# Nanobody interface review: a PC4 C-terminal domain protein

The target was a transcriptional coactivator p15 (PC4) C-terminal domain-containing protein.

Target sequence: MDYKIIEELATLSTDSKGRKKKLIKISWYGKEPGYEIRTFDKDGTPLKRAMLTEDEYQELAKFMIGNY

Starting nanobody, numbered sequentially along the chain: QVQLQESGGGLVQAGGSLRLSCAKSGRGVTIQIMGWFRQAPGKEREFVAAIFWRGGSPNYADSVKGRFTILRDKGMNTAYLQMNSLEPEDTAVYYCAANGYDSTRGKYENFWGQGTQVTVSS

Modelled complex:
């Protein structure tokens, strides 16, 4: 296990099997932390991800709070 | 039921500072992100700043970067907007906003405060 979750910023969904999709700040292999949307299984095992650039993270935050 | 209550607005001279507060009260909603919008007379409401409740880099509109700072205090369930170097163009009603999971309704929802007036005189 070569990662460290720095912060879990939001849970975006939970499905019927207990899988959670989260916005997180994470460091892989001791590298500079970054942002991702990542799915976790019910036991907390990390599954698929979408990496976010800083600009994408910023735009996502604006959208989440300003949703109409 | 969740309520957002703003405070700290008022009249200030250009170059001055104000600190807005937004307190969340009520149960059944887990906040993910809180922030501020503003609306000047005759203009559309615009984004000012936001912060994820658990962490991450704060987000700012370009027009306020370097002058405004968003902060939160988890223990007080309160977000703050520190506004420095105020200009007449910052005159607006400032609205607290949040997004969170409402366990009673089973979905994520946006919440808005009633707004607080900030007036910057030249």
């Amino acid at each position: 296990m070569d990662y460290k979750i720095i912060e879990e910023l939001a849970t975006l969904s939970t499905d019927s099997k207990g899988r959670k999709k989260k916005l997180i700040k994470i460091s892989w292999y001791g590298k500079e932390p970054g942002y991702e949307i990542r799915t976790f299984d019910k036991d907390g095992t990390p599954l698929k991800r979408a990496m976010l650039t800083e600009d994408e993270y910023q735009e996502l935050a604006k959208f989440m709070i300003g949703n109409y | 039921q969740v309520q957002l209550q703003e405070s700290g607005g008022g009249l200030v001279q250009a170059g001055g500072s104000l600190r807005l507060s937004c307190a969340k009260s009520g149960r059944g909603v887990t906040i993910q992100i809180m922030g501020w919008f503003r609306q000047a007379p005759g203009k559309e409401r615009e984004f000012v700043a936001a912060i994820f409740w658990r962490g991450g880099s704060p987000n700012y509109a370009d027009s306020v970067k370097g002058r405004f700072t968003i902060l939160r205090d988890k223990g007080m369930n309160t977000a703050y907007l520190q506004m420095n170097s105020l200009e007449p163009e910052d005159t607006a009603v400032y609205y607290c906003a949040a997004n969170g999971y409402d366990s009673t309704r089973g979905k994520y929802e946006n919440f808005w405060g009633q707004g607080t007036q900030v007036t910057v005189s030249s």

All structures and outcomes here came from computational prediction, not from laboratory measurement.

## CDR1 and CDR2

Following I33A/R54Q, the binder was predicted to hold the target less tightly than the starting design, which remained the reference. Binder I33, in CDR1, had rested against target helix residues A61 and I65, while R54, in CDR2, only grazed target strand residues E7 to L9. The candidate could not be placed reliably. Alanine may have left a gap against the helix, though neither replacement was tested alone.

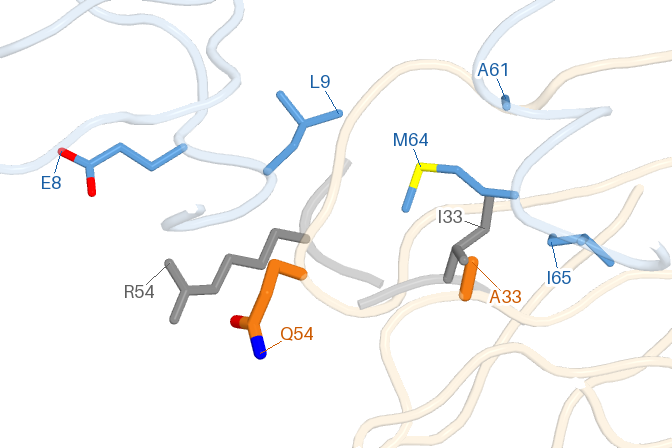
I33A/R54Q near target E8, L9, A61, M64 and I65, with old side chains in gray, new ones in orange and target residues in blue. These views use one predicted model apiece and draw its polar contacts as dashes; the text counts only contacts that most of the models share.

Per the model, I33L/G55F probably lowered affinity, and it was dropped. Leucine kept binder position 33 hydrophobic but changed its branching. Phenylalanine put a large ring into CDR2 where G55 had merely brushed target E7 and L9. With no dependable pose, the effects could not be separated.

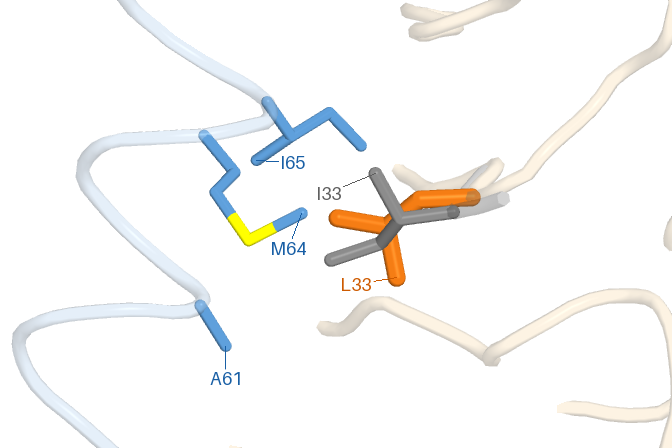
I33L beside target A61, M64 and I65.

## Around target I65

When A97K was introduced, predicted binding improved, and this candidate became the reference. Binder A97, at the base of CDR3, had simply touched target I65. Lysine kept that packing and added hydrogen bonds to the backbone of target I65 and G66, plausibly because its amine suited carbonyls exposed at the helix end. Binder P58 and N59 also gained hydrogen bonds involving target Q58, while binder F37 lost contact with target G66.

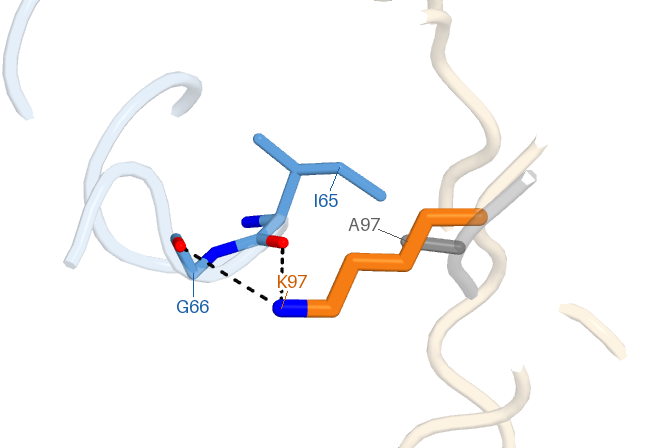
A97K beside target I65 and G66.

Modeled next was G35T/Y108N, which appeared to impair binding severely and was discarded. Binder G35, in CDR1, had been in marginal contact with target I65, and Y108, in CDR3, had hydrogen-bonded to the backbone of target T11. No convincing complex emerged. Threonine might have crowded the space by the helix, or asparagine might have lost the link to the strand.

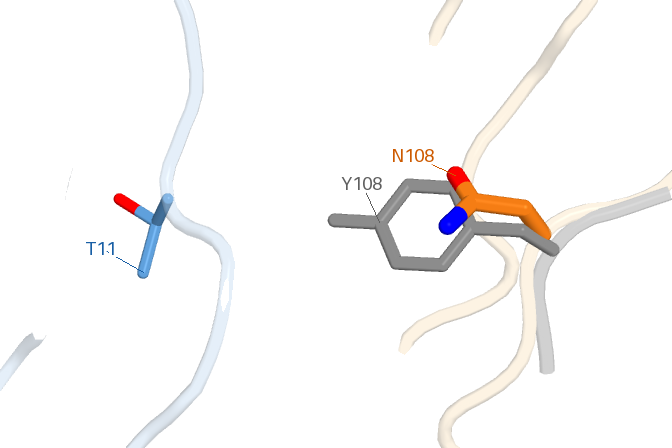
Y108N near target T11, with the variant laid onto the earlier design's pose.

With I33L alone, the binder was expected to bind less tightly, so the reference kept isoleucine. That side chain had been nestled against target A61, M64 and I65, whereas the leucine candidate had no reliable placement. In this background, matching size and hydrophobicity was apparently not enough.

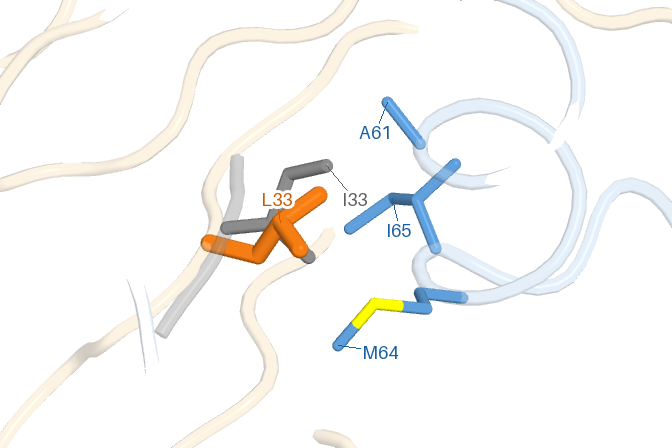
I33L alongside target A61, M64 and I65.

## The CDR2 edge and the base of CDR3

The model suggested that S57T did not alter affinity, and it was not retained. At this CDR2 position, serine and threonine made the same backbone hydrogen bonds with target Y35 and Y57, and the same side-chain bond to target Y35. The hydroxyl was preserved, and the extra methyl seemed to add nothing.

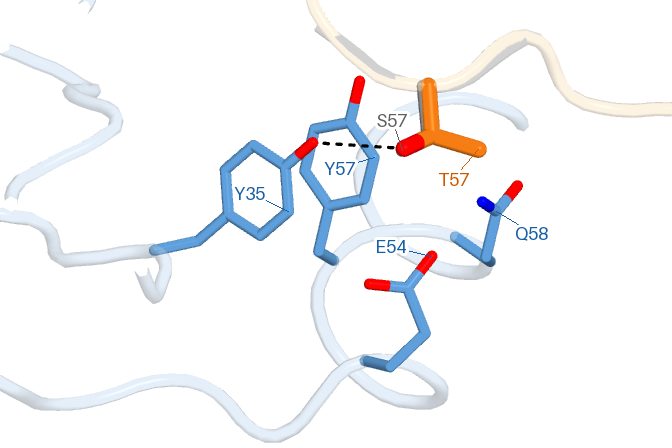
S57T among target Y35, E54, Y57 and Q58.

Introducing R54N/K97R left predicted binding essentially unchanged, and the reference stood. Binder N54 reproduced the hydrogen bond that R54 had by then formed with the backbone of target E8, so that contact did not need a positive charge. Binder R97 still lay against target I65 but lacked lysine's bonds to the backbone of target I65 and G66. A bond gained between binder Q32 and the target T11 backbone may have offset that loss.

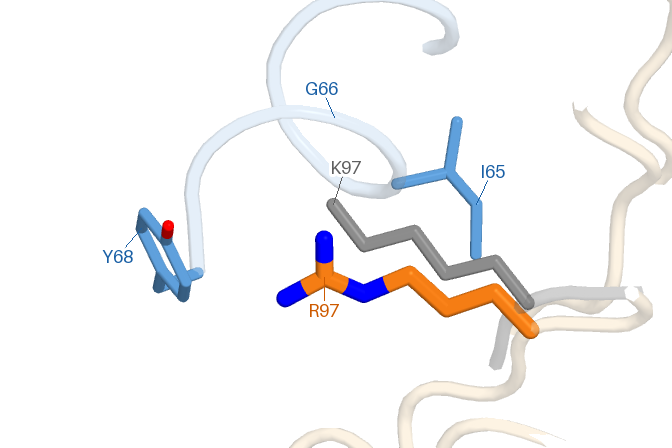
K97R beside target I65, G66 and Y68.

## Binder positions 35 and 52 and their surroundings

In the model, G35L/F52M/P58M appeared to damage binding heavily, and it was set aside. Binder F52, in CDR2, had spanned target L9 and L23 on the strands and Y57, A61 and M64 on the helix. Methionine offered a flexible chain in place of that broad ring. Leucine added bulk near target I65, and removing binder P58 loosened a backbone that had bonded to target Q58. Any of these could explain why no trustworthy pose was found.

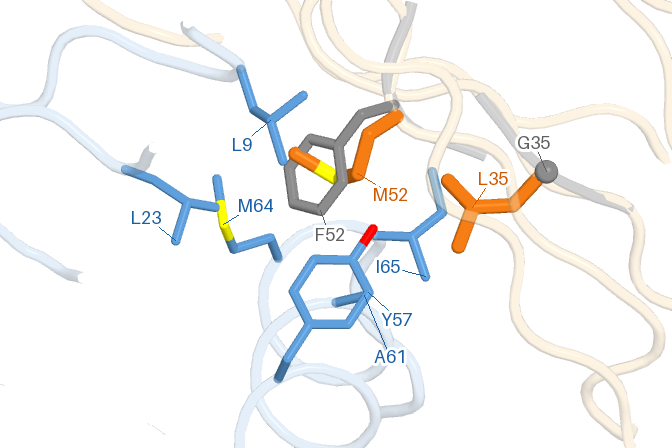
F52M and G35L near target L9, L23, Y57, A61, M64 and I65, with the variant laid onto the earlier design's pose.

After Q32Y/F52R/K97A, the binder was predicted to bind far less tightly, and the reference was unchanged. Tyrosine enlarged a CDR1 residue that had packed against target A10 and M64, and alanine removed lysine's hydrogen bonds at the helix end. Arginine brought a charge to the hydrophobic patch that binder F52 had covered. That charge was a likely liability, but the candidate had no clear binding mode to confirm it.

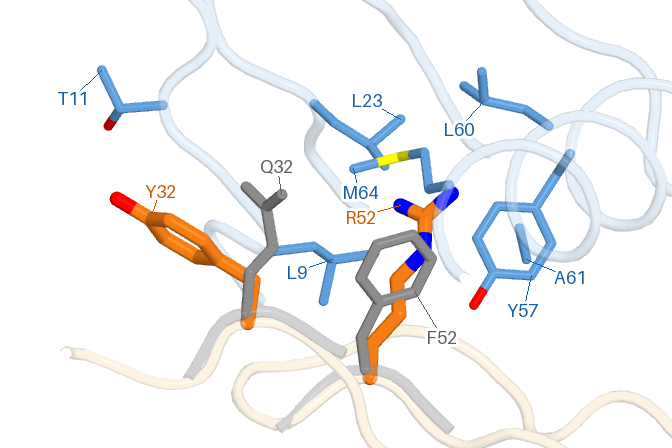
F52R and Q32Y near target L9, T11, L23, Y57, A61 and M64, with the variant laid onto the earlier design's pose.

According to the model, G35N probably cut affinity sharply, and it too was dropped. Binder G35 had scarcely reached target I65, yet this single replacement left no credible pose. Threonine, leucine and asparagine here had all accompanied large predicted losses despite their different chemistry. The simplest inference was that the site had little room for a side chain, whether against the target or within the nanobody itself.

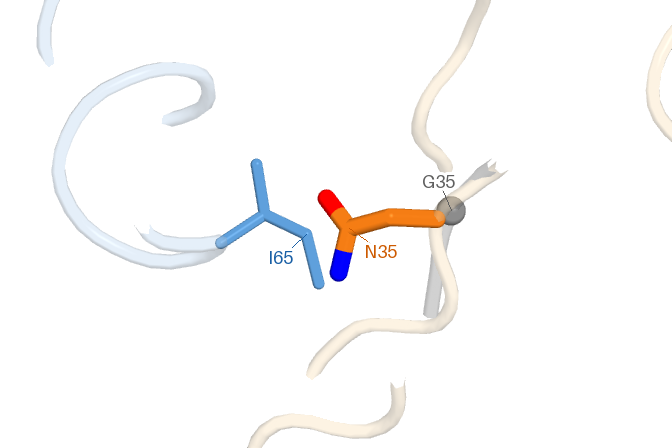
G35N near target I65, with the variant laid onto the earlier design's pose.

## The helix face and the neighboring strand

Once I33L/R54K/Y108N was introduced, computed binding improved, making this the new reference. Binder L33 covered target A61, M64 and I65 as isoleucine had. Binder K54 lost the bond to the target E8 backbone and only skimmed that strand, while N108 bonded to the backbone of target L12 instead of T11.

Elsewhere, binder Q32 and N99 gained bonds to the backbone of target T11 and M64, respectively, and binder F52 reached target A10. Binder Q32 lost its packing on target M64, and F47 and A50 lost theirs on target I65. The contacts did not explain why I33L, unfavorable alone, was acceptable here. The predicted gain belonged to the combination.

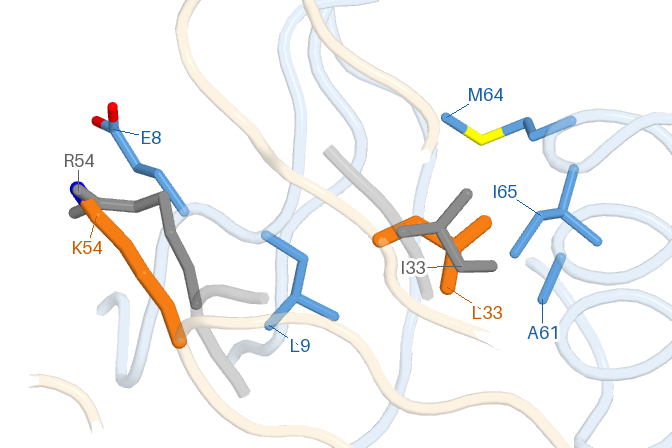
I33L and R54K near target E8, L9, A61, M64 and I65.

The next candidate, F52P/Y101R, appeared in the model to weaken binding greatly and was not kept. Proline removed the ring from the hydrophobic patch and constrained the CDR2 backbone. Arginine displaced a CDR3 tyrosine that had lain against target T11 and S13 and hydrogen-bonded to both the backbone and side chain of target T14. No reliable complex resulted, and the loss of either aromatic anchor could have been responsible.

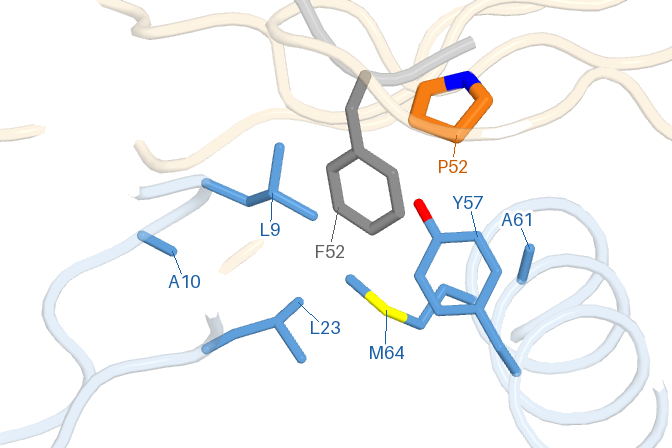
F52P among target L9, A10, L23, Y57, A61 and M64.

With S57T in this newer background, the binder was predicted to bind about as tightly as the reference, which kept serine. The hydrogen bonds to target Y35 and Y57 again survived. Binder F37 lost contact with target N67, and binder N99 stopped packing against target M64, without an evident cost.

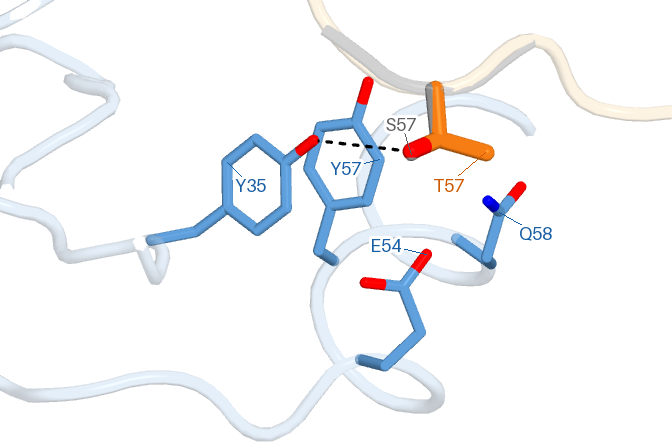
S57T alongside target Y35, E54, Y57 and Q58.

## CDR3 between the strand and the helix end

Per the model, G106A/N110L probably boosted affinity, and both replacements were carried forward. Binder G106 had grazed target S13 and T14, and alanine grazed only the latter. Binder N110 had bonded to the target M64 backbone and touched target I65, whereas leucine kept just the packing. Binder F47 regained target I65, while K97 lost its bond to target G66 and Y101 its contact with target S13. A more hydrophobic setting for target I65 may have helped, as may a stiffer loop from alanine.

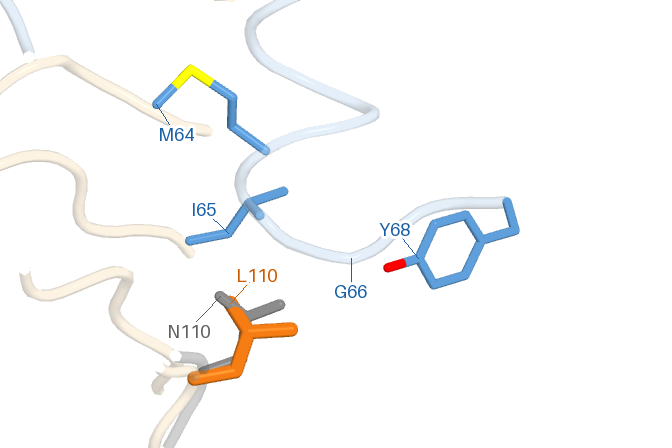
N110L beside target M64, I65, G66 and Y68.

When L33D/A98R/Y101G was introduced, predicted binding fell steeply, and the reference stayed. Aspartate set a charge where binder L33 had met nonpolar target A61, M64 and I65. Arginine added bulk where binder A98 had only just reached target I65. Glycine removed the side chain with which binder Y101 had engaged target T11 and T14. Each was a plausible cause, and the model offered no firm pose to distinguish them.

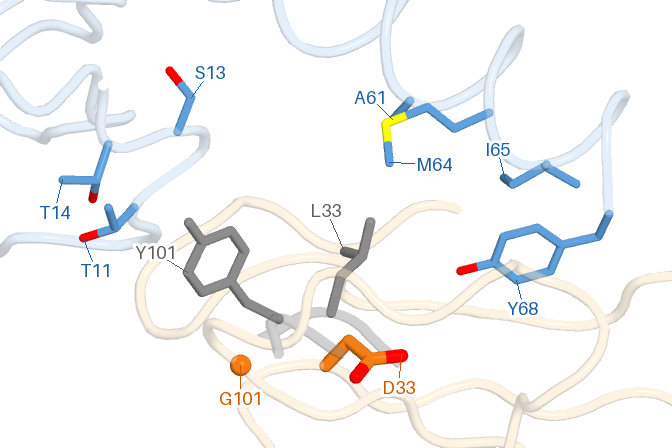
L33D and Y101G near target T11, S13, T14, A61, M64 and I65.

Modeling K97A/S103D suggested enhanced binding, and the candidate became the reference. Binder S103 had made no stable target contact, but aspartate formed a salt bridge with target K20. Returning binder position 97 to alanine gave up the bond to the target I65 backbone while keeping the packing. Binder F37 recovered target G66, and Y101 recovered target S13. The salt bridge was an appealing explanation, though it was never isolated, and the once-helpful lysine was dispensable in this combination.

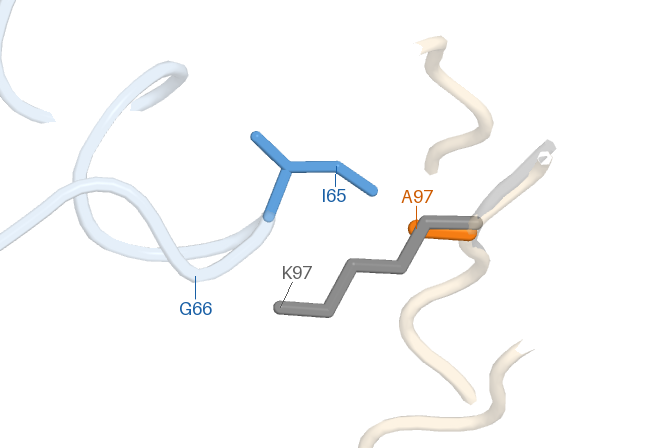
K97A beside target I65 and G66.

## What the predictions favored

That candidate was the best overall. It carried I33L/R54K/S103D/G106A/Y108N/N110L relative to the start and was predicted to bind far better, with a confidently modeled interface.

Final sequence: QVQLQESGGGLVQAGGSLRLSCAKSGRGVTIQLMGWFRQAPGKEREFVAAIFWKGGSPNYADSVKGRFTILRDKGMNTAYLQMNSLEPEDTAVYYCAANGYDDTRAKNELFWGQGTQVTVSS

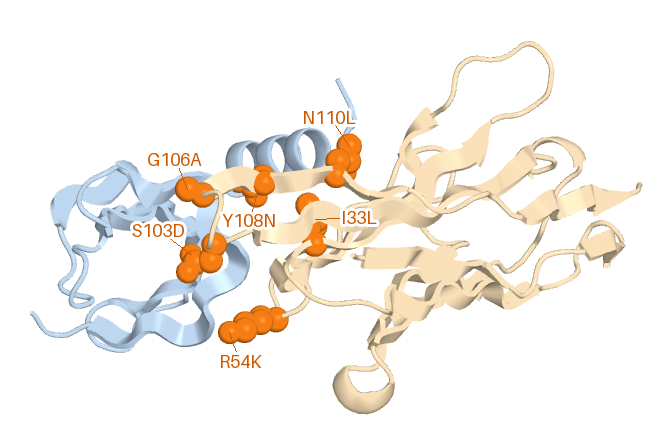
The final complex, with the target in pale blue, the binder in pale orange and side chains that differ from the start as orange spheres.

The predictions favored a hydrophobic core around target A61, M64 and I65. Binder L33 covered these residues, with F37, F47, A50, A97 and L110 also surrounding target I65. Binder F52 bridged the helix and strands, and aromatic residues at binder positions 52 and 101 looked worth preserving, although they were only ever replaced alongside other residues.

Around that core, the modeled target suited polar partners. Binder Q32, N108 and Y101 bonded along target T11 to T14, N99 to the target M64 backbone, and P58 and N59 to target Q58. Serine or threonine at binder position 57 served target Y35, and aspartate at 103 complemented target K20. Binder positions 54 and 97 tolerated several side chains, and the preference at 33 and 97 depended on the rest of the sequence.

The predictions argued most directly against replacing binder G35. Less conclusively, they disfavored charged or very small side chains at binder position 33, and the loss of the rings at 52 and 101.